Fitting a nanobody to the charged helices of a plant SNARE protein

A helical surface crowded with acidic and basic side chains is an awkward thing to bind, because any charge taken out of water needs a suitable partner, and much of the nonpolar surface lies along the stems of polar residues. That is the problem this putative plant SNARE protein poses for a 124-residue nanobody. All structures and binding outcomes here are computed, not measured.

Target sequence: MSAELEQIDGEITDIFRALQNGFQKLDKIKDPNRQSKQLEELTGKMRECKRLIKEFDRAIKDEESRNPPEVNKQLNEKKQSMIKELNSYVALRKTYQNSLGNKRVELFDMGTGGSDPVAEDNVQMASGYT

Starting nanobody: QVQLQESGGGLVQPGGSLRLSCAASGFRFSFYAMSWVRQAPGEGREWVSGISFSGDVTDYADSVKGRFTIARDNVKNTLYLLMDSLKSDDTAVYYCAKSKRMTSTRDLDEFDSWGQGTQVTVSS

In silico complex, binder last:
Amino acid sequence: MSAELEQIDGEITDIFRALQNGFQKLDKIKDPNRQSKQLEELTGKMRECKRLIKEFDRAIKDEESRNPPEVNKQLNEKKQSMIKELNSYVALRKTYQNSLGNKRVELFDMGTGGSDPVAEDNVQMASGYT
Amino acid sequence: QVQLQESGGGLVQPGGSLRLSCAASGFRFSFYAMSWVRQAPGEGREWVSGISFSGDVTDYADSVKGRFTIARDNVKNTLYLLMDSLKSDDTAVYYCAKSKRMTSTRDLDEFDSWGQGTQVTVSS
Repeated sequence: MSAELEQIDGEITDIFRALQNGFQKLDKIKDPNRQSKQLEELTGKMRECKRLIKEFDRAIKDEESRNPPEVNKQLNEKKQSMIKELNSYVALRKTYQNSLGNKRVELFDMGTGGSDPVAEDNVQMASGYT
Repeated sequence: QVQLQESGGGLVQPGGSLRLSCAASGFRFSFYAMSWVRQAPGEGREWVSGISFSGDVTDYADSVKGRFTIARDNVKNTLYLLMDSLKSDDTAVYYCAKSKRMTSTRDLDEFDSWGQGTQVTVSS
């Protein structure tokens, strides 16, 4: 596994920890203005995570011929797990946005081709490959 | 929930051998690097060995290099530590630890799950 894949895995791992901690912290914030600012920060981390998963997919494909087939299978399965985990945070954020009266339809429209990423499960993230 | 259960510890004479096993469940074992960490009586935890998610990269503490072998079976979801040429200094509780990452690390703060440990005692 290359240094590029190792670095991207580390960055995505760090973002998932930050998202987990940030949503736990969000439950403890009572001021709506601070809650809204925390949601904006978490949204930014989700966008970066999505970008990194796309880079992870590209890096897998770039290295495919240099890796054993079983390693490539494990990398692709991990990529799919990363997509599922990100989508779970997207759904969790939506519950807090509804509570604050904020609209998050615009984020889904911008982040995944104009709709809720969960609703577009037929198209693999970062790929659109056969 | 993540579960790690070690086994295979026991009492051996110096120069003897043991094989430790760690049964993993509750997570996708093949996604993560794994490590063995030990704690001798009255001491802090010491990283012993680590193995990448696929098993293709291994690493060892200088104190065990050449004597210990780490391996994993991603079909059986099991981590192994083969310990040869055991010394009294190897006496410790041995823990199986799950990394957050695909590659091995010596940083104990990077482990997010731990087993209950298995006792290894090397005495004459």

Numbering is sequential along each chain, without an antibody scheme. Each variant is compared with its parent, the best design so far.

R101Y changes a CDR3 arginine that forms a salt bridge with target D14, lies against target G10 and hydrogen-bonds to that glycine's backbone. With R101Y, the binder is predicted to hold the target less firmly. The tyrosine cannot be placed reliably, but losing the charge pair is a likely cause.

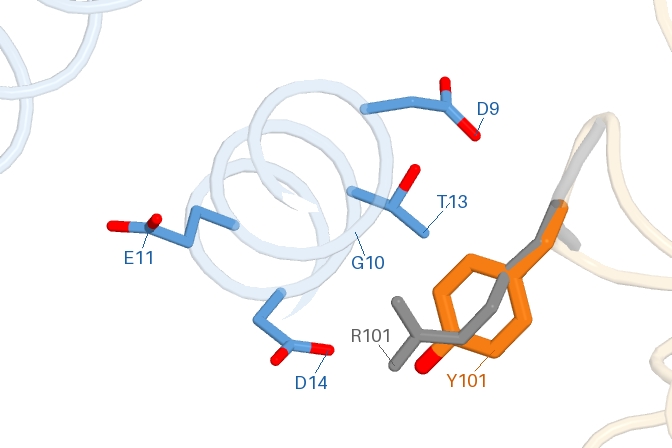
R101Y overlaid on the parent's pose near target G10 and D14, with the old side chain gray, the new one orange and target residues blue. These views use one predicted model apiece and draw its polar contacts as dashes; the discussion ignores those that don't recur across predictions.

R101L swaps the same arginine, the partner of target G10 and D14, for a branched hydrocarbon. Against the parent, modelled binding is much weaker. No dependable pose emerges. Leucine offers neither a charge nor a side-chain hydrogen bond, which probably suits the aspartate poorly.

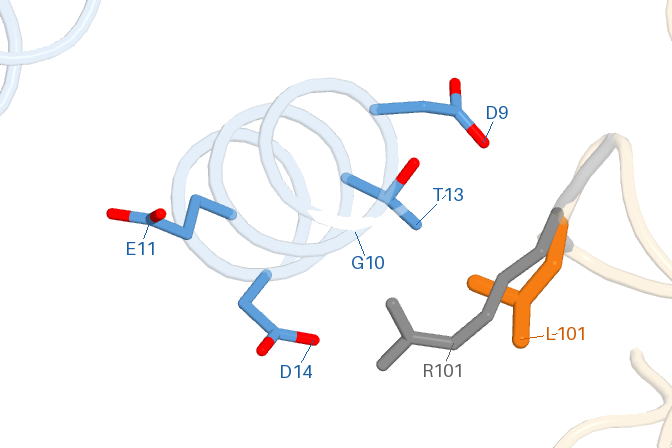
R101L overlaid on the parent's pose near target G10, T13 and D14.

M102K alters the next CDR3 residue, which nestles among target M1, D9, F56, L75 and K78 and makes a backbone hydrogen bond to D9. The mutation is predicted to be strongly unfavorable for binding. Its geometry is uncertain, though a positive charge would presumably be costly among nonpolar groups and beside target K78.

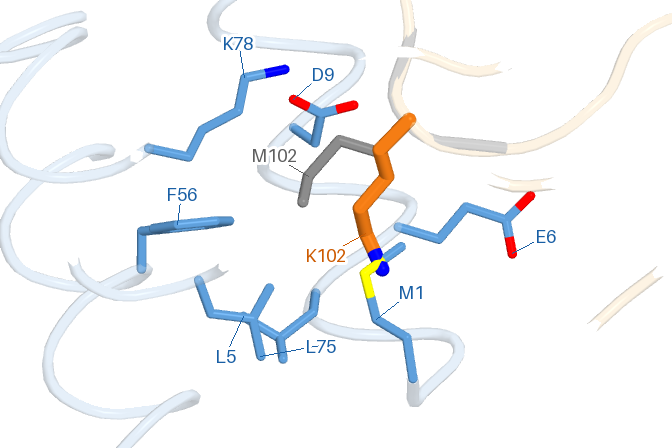
M102K laid onto the parent's pose among target M1, D9, F56, L75 and K78.

S54L enlarges a CDR2 serine that only grazes target V71 and Q74. The S54L variant shows greatly reduced predicted binding, with no trustworthy pose. The serine's faint contacts do not explain so large an effect.

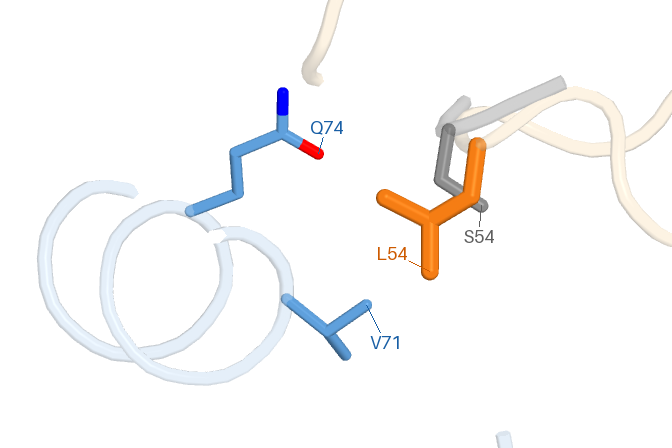
S54L beside target V71 and Q74.

M102V puts a short, branched side chain where methionine reaches target M1, F56 and L75. With M102V, the binder is expected to grip less firmly. The new contacts are unresolved, but the result suggests that nonpolar character needs sufficient reach here.

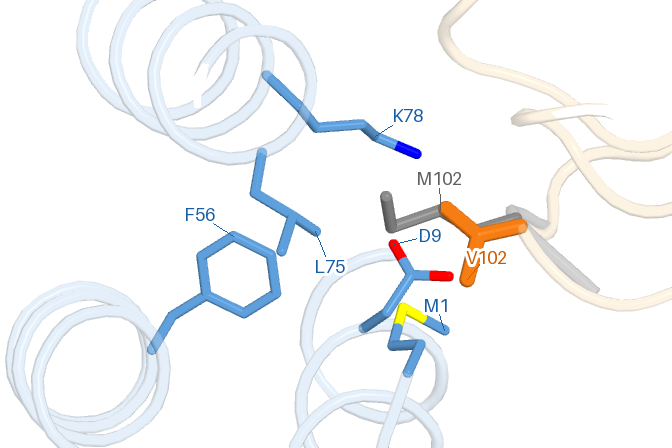
M102V overlaid on the parent's pose near target M1, F56 and L75.

K100R exchanges one positive residue for another in CDR3, where the lysine sits near the like charge of target R17. Compared with the parent, computed binding is stronger. The arginine remains near R17 but also rests against target T13, and that added packing may account for the gain. K100R is carried forward.

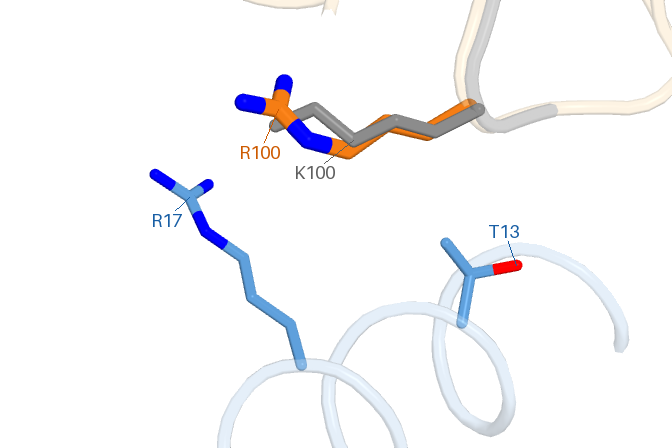
K100R with target T13 and R17.

M102P replaces the methionine that lies among the target's nonpolar residues and bonds through its backbone to target D9. Proline is predicted to be highly unfavorable for binding. No clear pose is available, but its ring shortens the side chain's reach, removes the backbone NH and constrains the loop, any of which could matter.

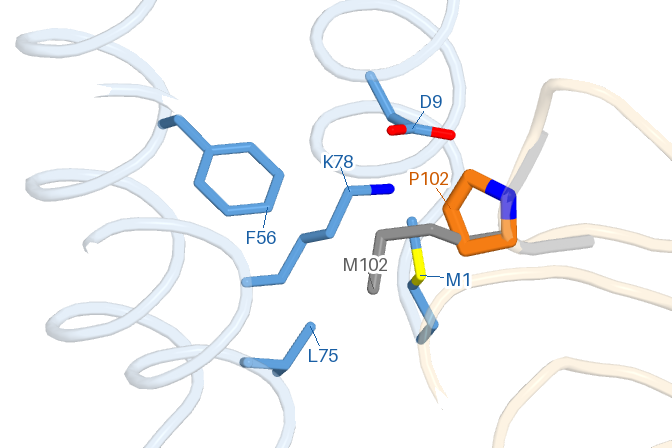
M102P laid onto the parent's pose near target D9, F56 and L75.

R100W puts an indole in place of the arginine beside target T13 and R17. The R100W variant shows sharply reduced binding in the prediction. Its placement is unsettled; a broad, rigid ring may fit badly where a flexible chain is accommodated.

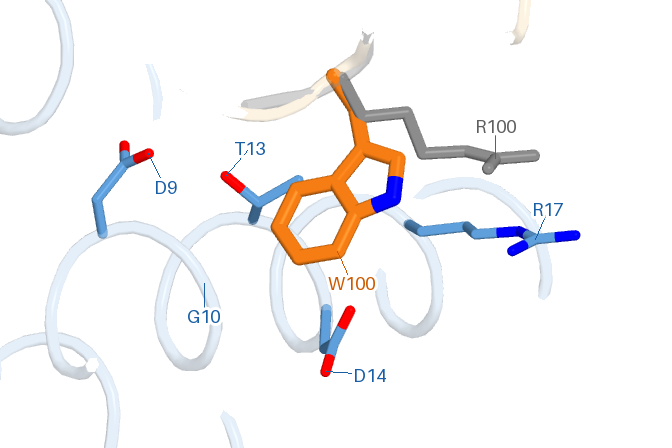
R100W overlaid on the parent's pose near target T13, D14 and R17.

R100D reverses the charge of that arginine, which touches target T13 and lies near the positive target R17. With R100D, the modelled binder holds on less firmly. There is no reliable structure to show a salt bridge forming. Aspartate may be too short to keep the packing, whatever it gains in charge complementarity.

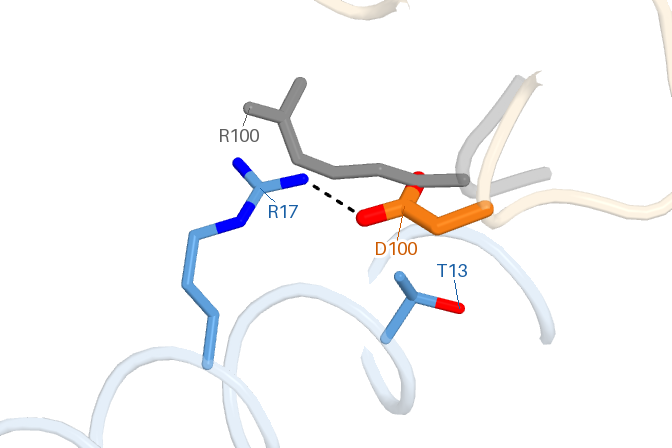
R100D beside target T13 and R17.

F53K changes a CDR2 phenylalanine that leans on target M1, Q74 and L75. Relative to the parent, predicted binding is far weaker. The lysine's position is uncertain, but it probably covers this largely nonpolar patch less well than a ring does.

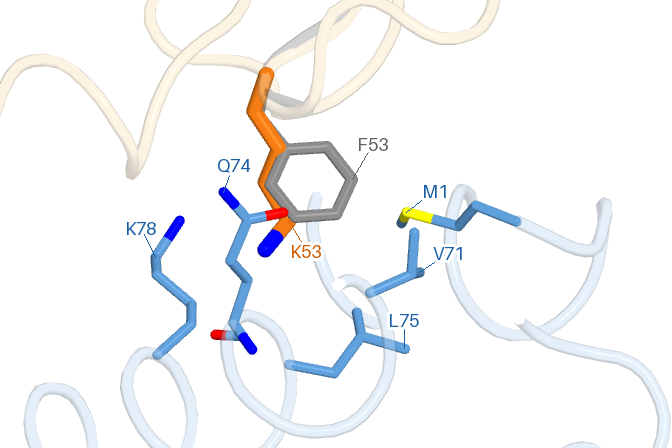
F53K laid onto the parent's pose near target M1, Q74 and L75.

R101G removes the side chain that contacts target G10 and pairs with target D14. The change is computed to be very unfavorable for binding and yields no convincing pose. Loss of the salt bridge is again plausible, perhaps compounded by a looser loop.

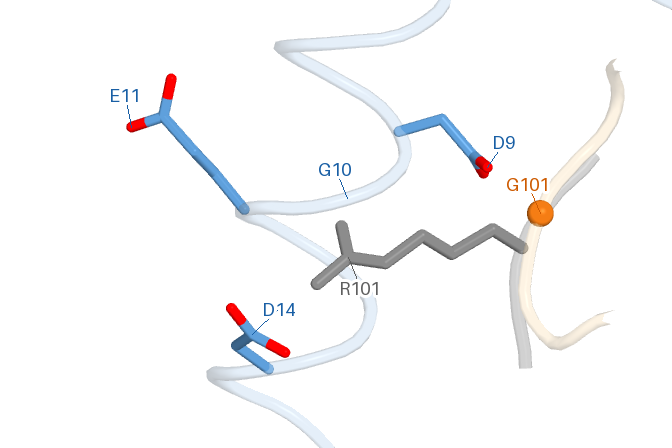
R101G near target G10 and D14.

R101Y now appears in the parent carrying K100R, where binder R101 still meets target G10 and D14. This variant shows much lower predicted binding, and its arrangement is unresolved. An arginine next door apparently cannot stand in for the one at position 101.

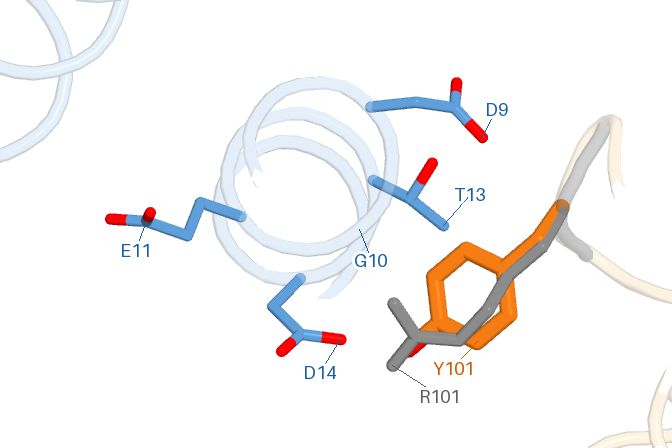
R101Y overlaid on the K100R parent's pose near target G10, T13 and D14.

F31W enlarges a CDR1 residue that lies against target E77, K78 and S81 and makes a backbone hydrogen bond to K78. With F31W, the binder is predicted to hold the target far less firmly. The indole has no dependable placement and may be too bulky to sit against this helix.

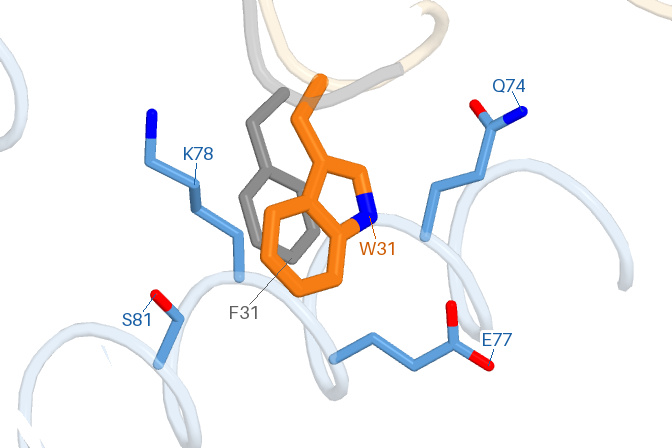
F31W with target Q74, E77, K78 and S81.

R101N offers a short, neutral amide in place of the arginine at target G10 and D14. Against the parent, expected binding is much weaker. The contacts cannot be assigned, but polarity alone seems a poor substitute for arginine's length and charge.

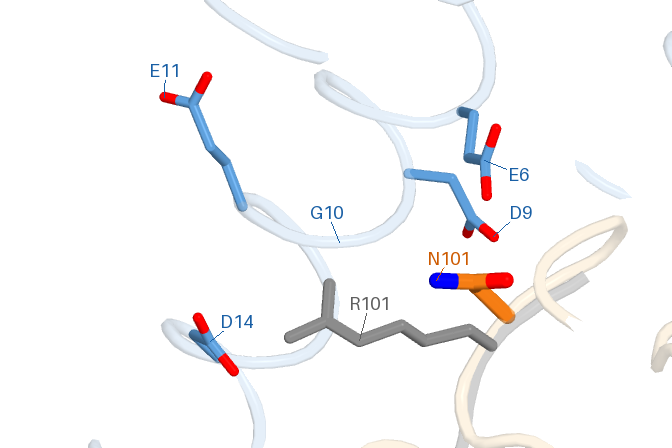
R101N near target D9, G10 and D14.

R28N changes a CDR1 arginine that forms a salt bridge with target E77 in the starting design but only brushes it in the current parent. R28N is predicted to be favorable for binding. The asparagine makes no persistent target contact, so direct interactions do not explain the gain. The parent becomes R28N/K100R.

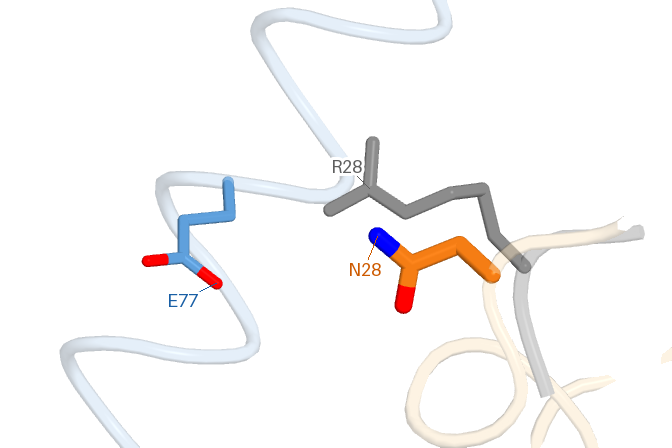
R28N with target E77.

R100Q neutralizes an arginine that now lies against both target T13 and R17, despite sharing the latter's charge. The R100Q variant shows reduced computed binding. Glutamine only skims target T13, R17 and K78, although binder F31 gains a backbone hydrogen bond to K78. The lost packing seems to outweigh any relief from repulsion.

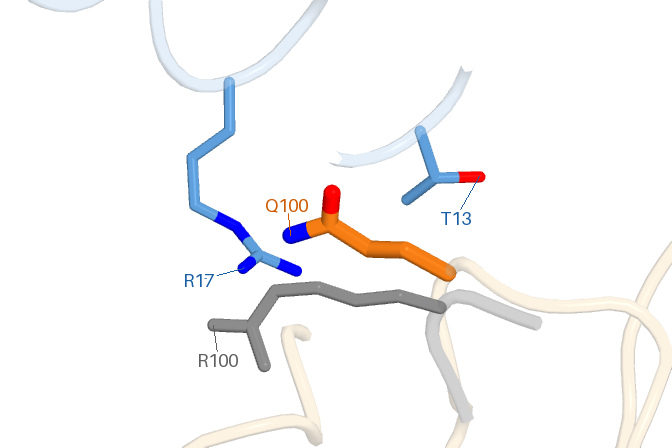
R100Q beside target T13 and R17.

F31I replaces the ring resting on target E77, K78 and S81 with a smaller, branched side chain. With F31I, the binder is predicted to hold the target much more firmly. Isoleucine sits against target Q74, E77 and K78, and its neighbors join in: binder N28 hydrogen-bonds to target E77, binder S30 makes a backbone hydrogen bond to target Q74, and binder Y32 settles against target K78. Meanwhile binder F53 loses contact with target L75, binder M102 loses target F56, and the charge of binder R100 is no longer close to target R17. Less bulk probably lets CDR1 seat more closely, which also fits the tryptophan result. F31I is kept.

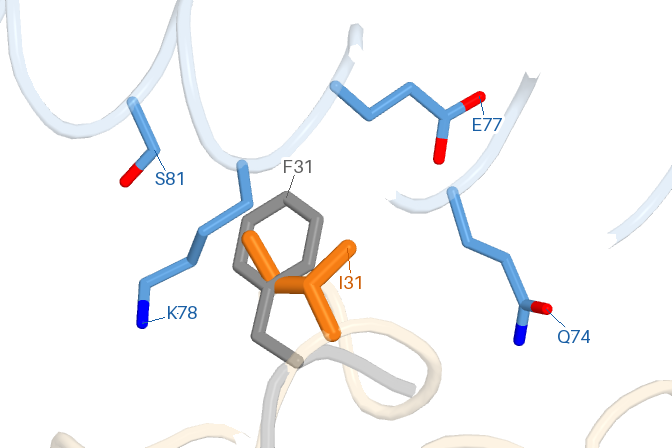
F31I with target Q74, E77, K78 and S81.

The best design overall is R28N/F31I/K100R, with a confidently modelled interface and predicted binding far better than that of the start.

Its sequence: QVQLQESGGGLVQPGGSLRLSCAASGFNFSIYAMSWVRQAPGEGREWVSGISFSGDVTDYADSVKGRFTIARDNVKNTLYLLMDSLKSDDTAVYYCAKSRRMTSTRDLDEFDSWGQGTQVTVSS

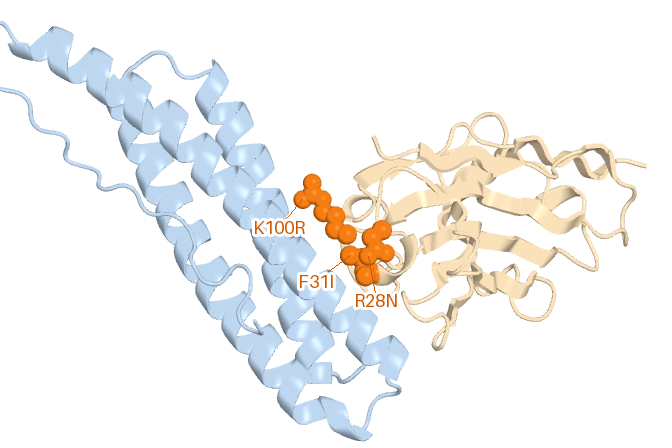
The whole final complex, with the target pale blue, the binder pale orange and side chains that differ from the start shown as orange spheres.

In CDR3, the predictions favor long, flexible side chains. Binder R101 pairs with target D14 and lies on G10 and T13, and every replacement tried is worse. Binder M102 supplies uncharged reach toward target M1 and L75 plus a backbone hydrogen bond to D9. Arginine is the best residue tried at binder position 100; in the final model it touches target T13, hydrogen-bonds to Q20, makes a backbone hydrogen bond to K78 and forms a salt bridge with E85. Binder T103 engages target E6, and binder D109 and E110 engage target R17, though no variant tests these.

In CDR1 and CDR2, the predictions favor a compact nonpolar residue at 31, asparagine over arginine at 28, phenylalanine at 53 and serine at 54. They argue against tryptophan at 31 or 100, leucine at 54, lysine at the nonpolar contacts 53 and 102, and shortening the side chains at 100 through 102 or removing their positive charges.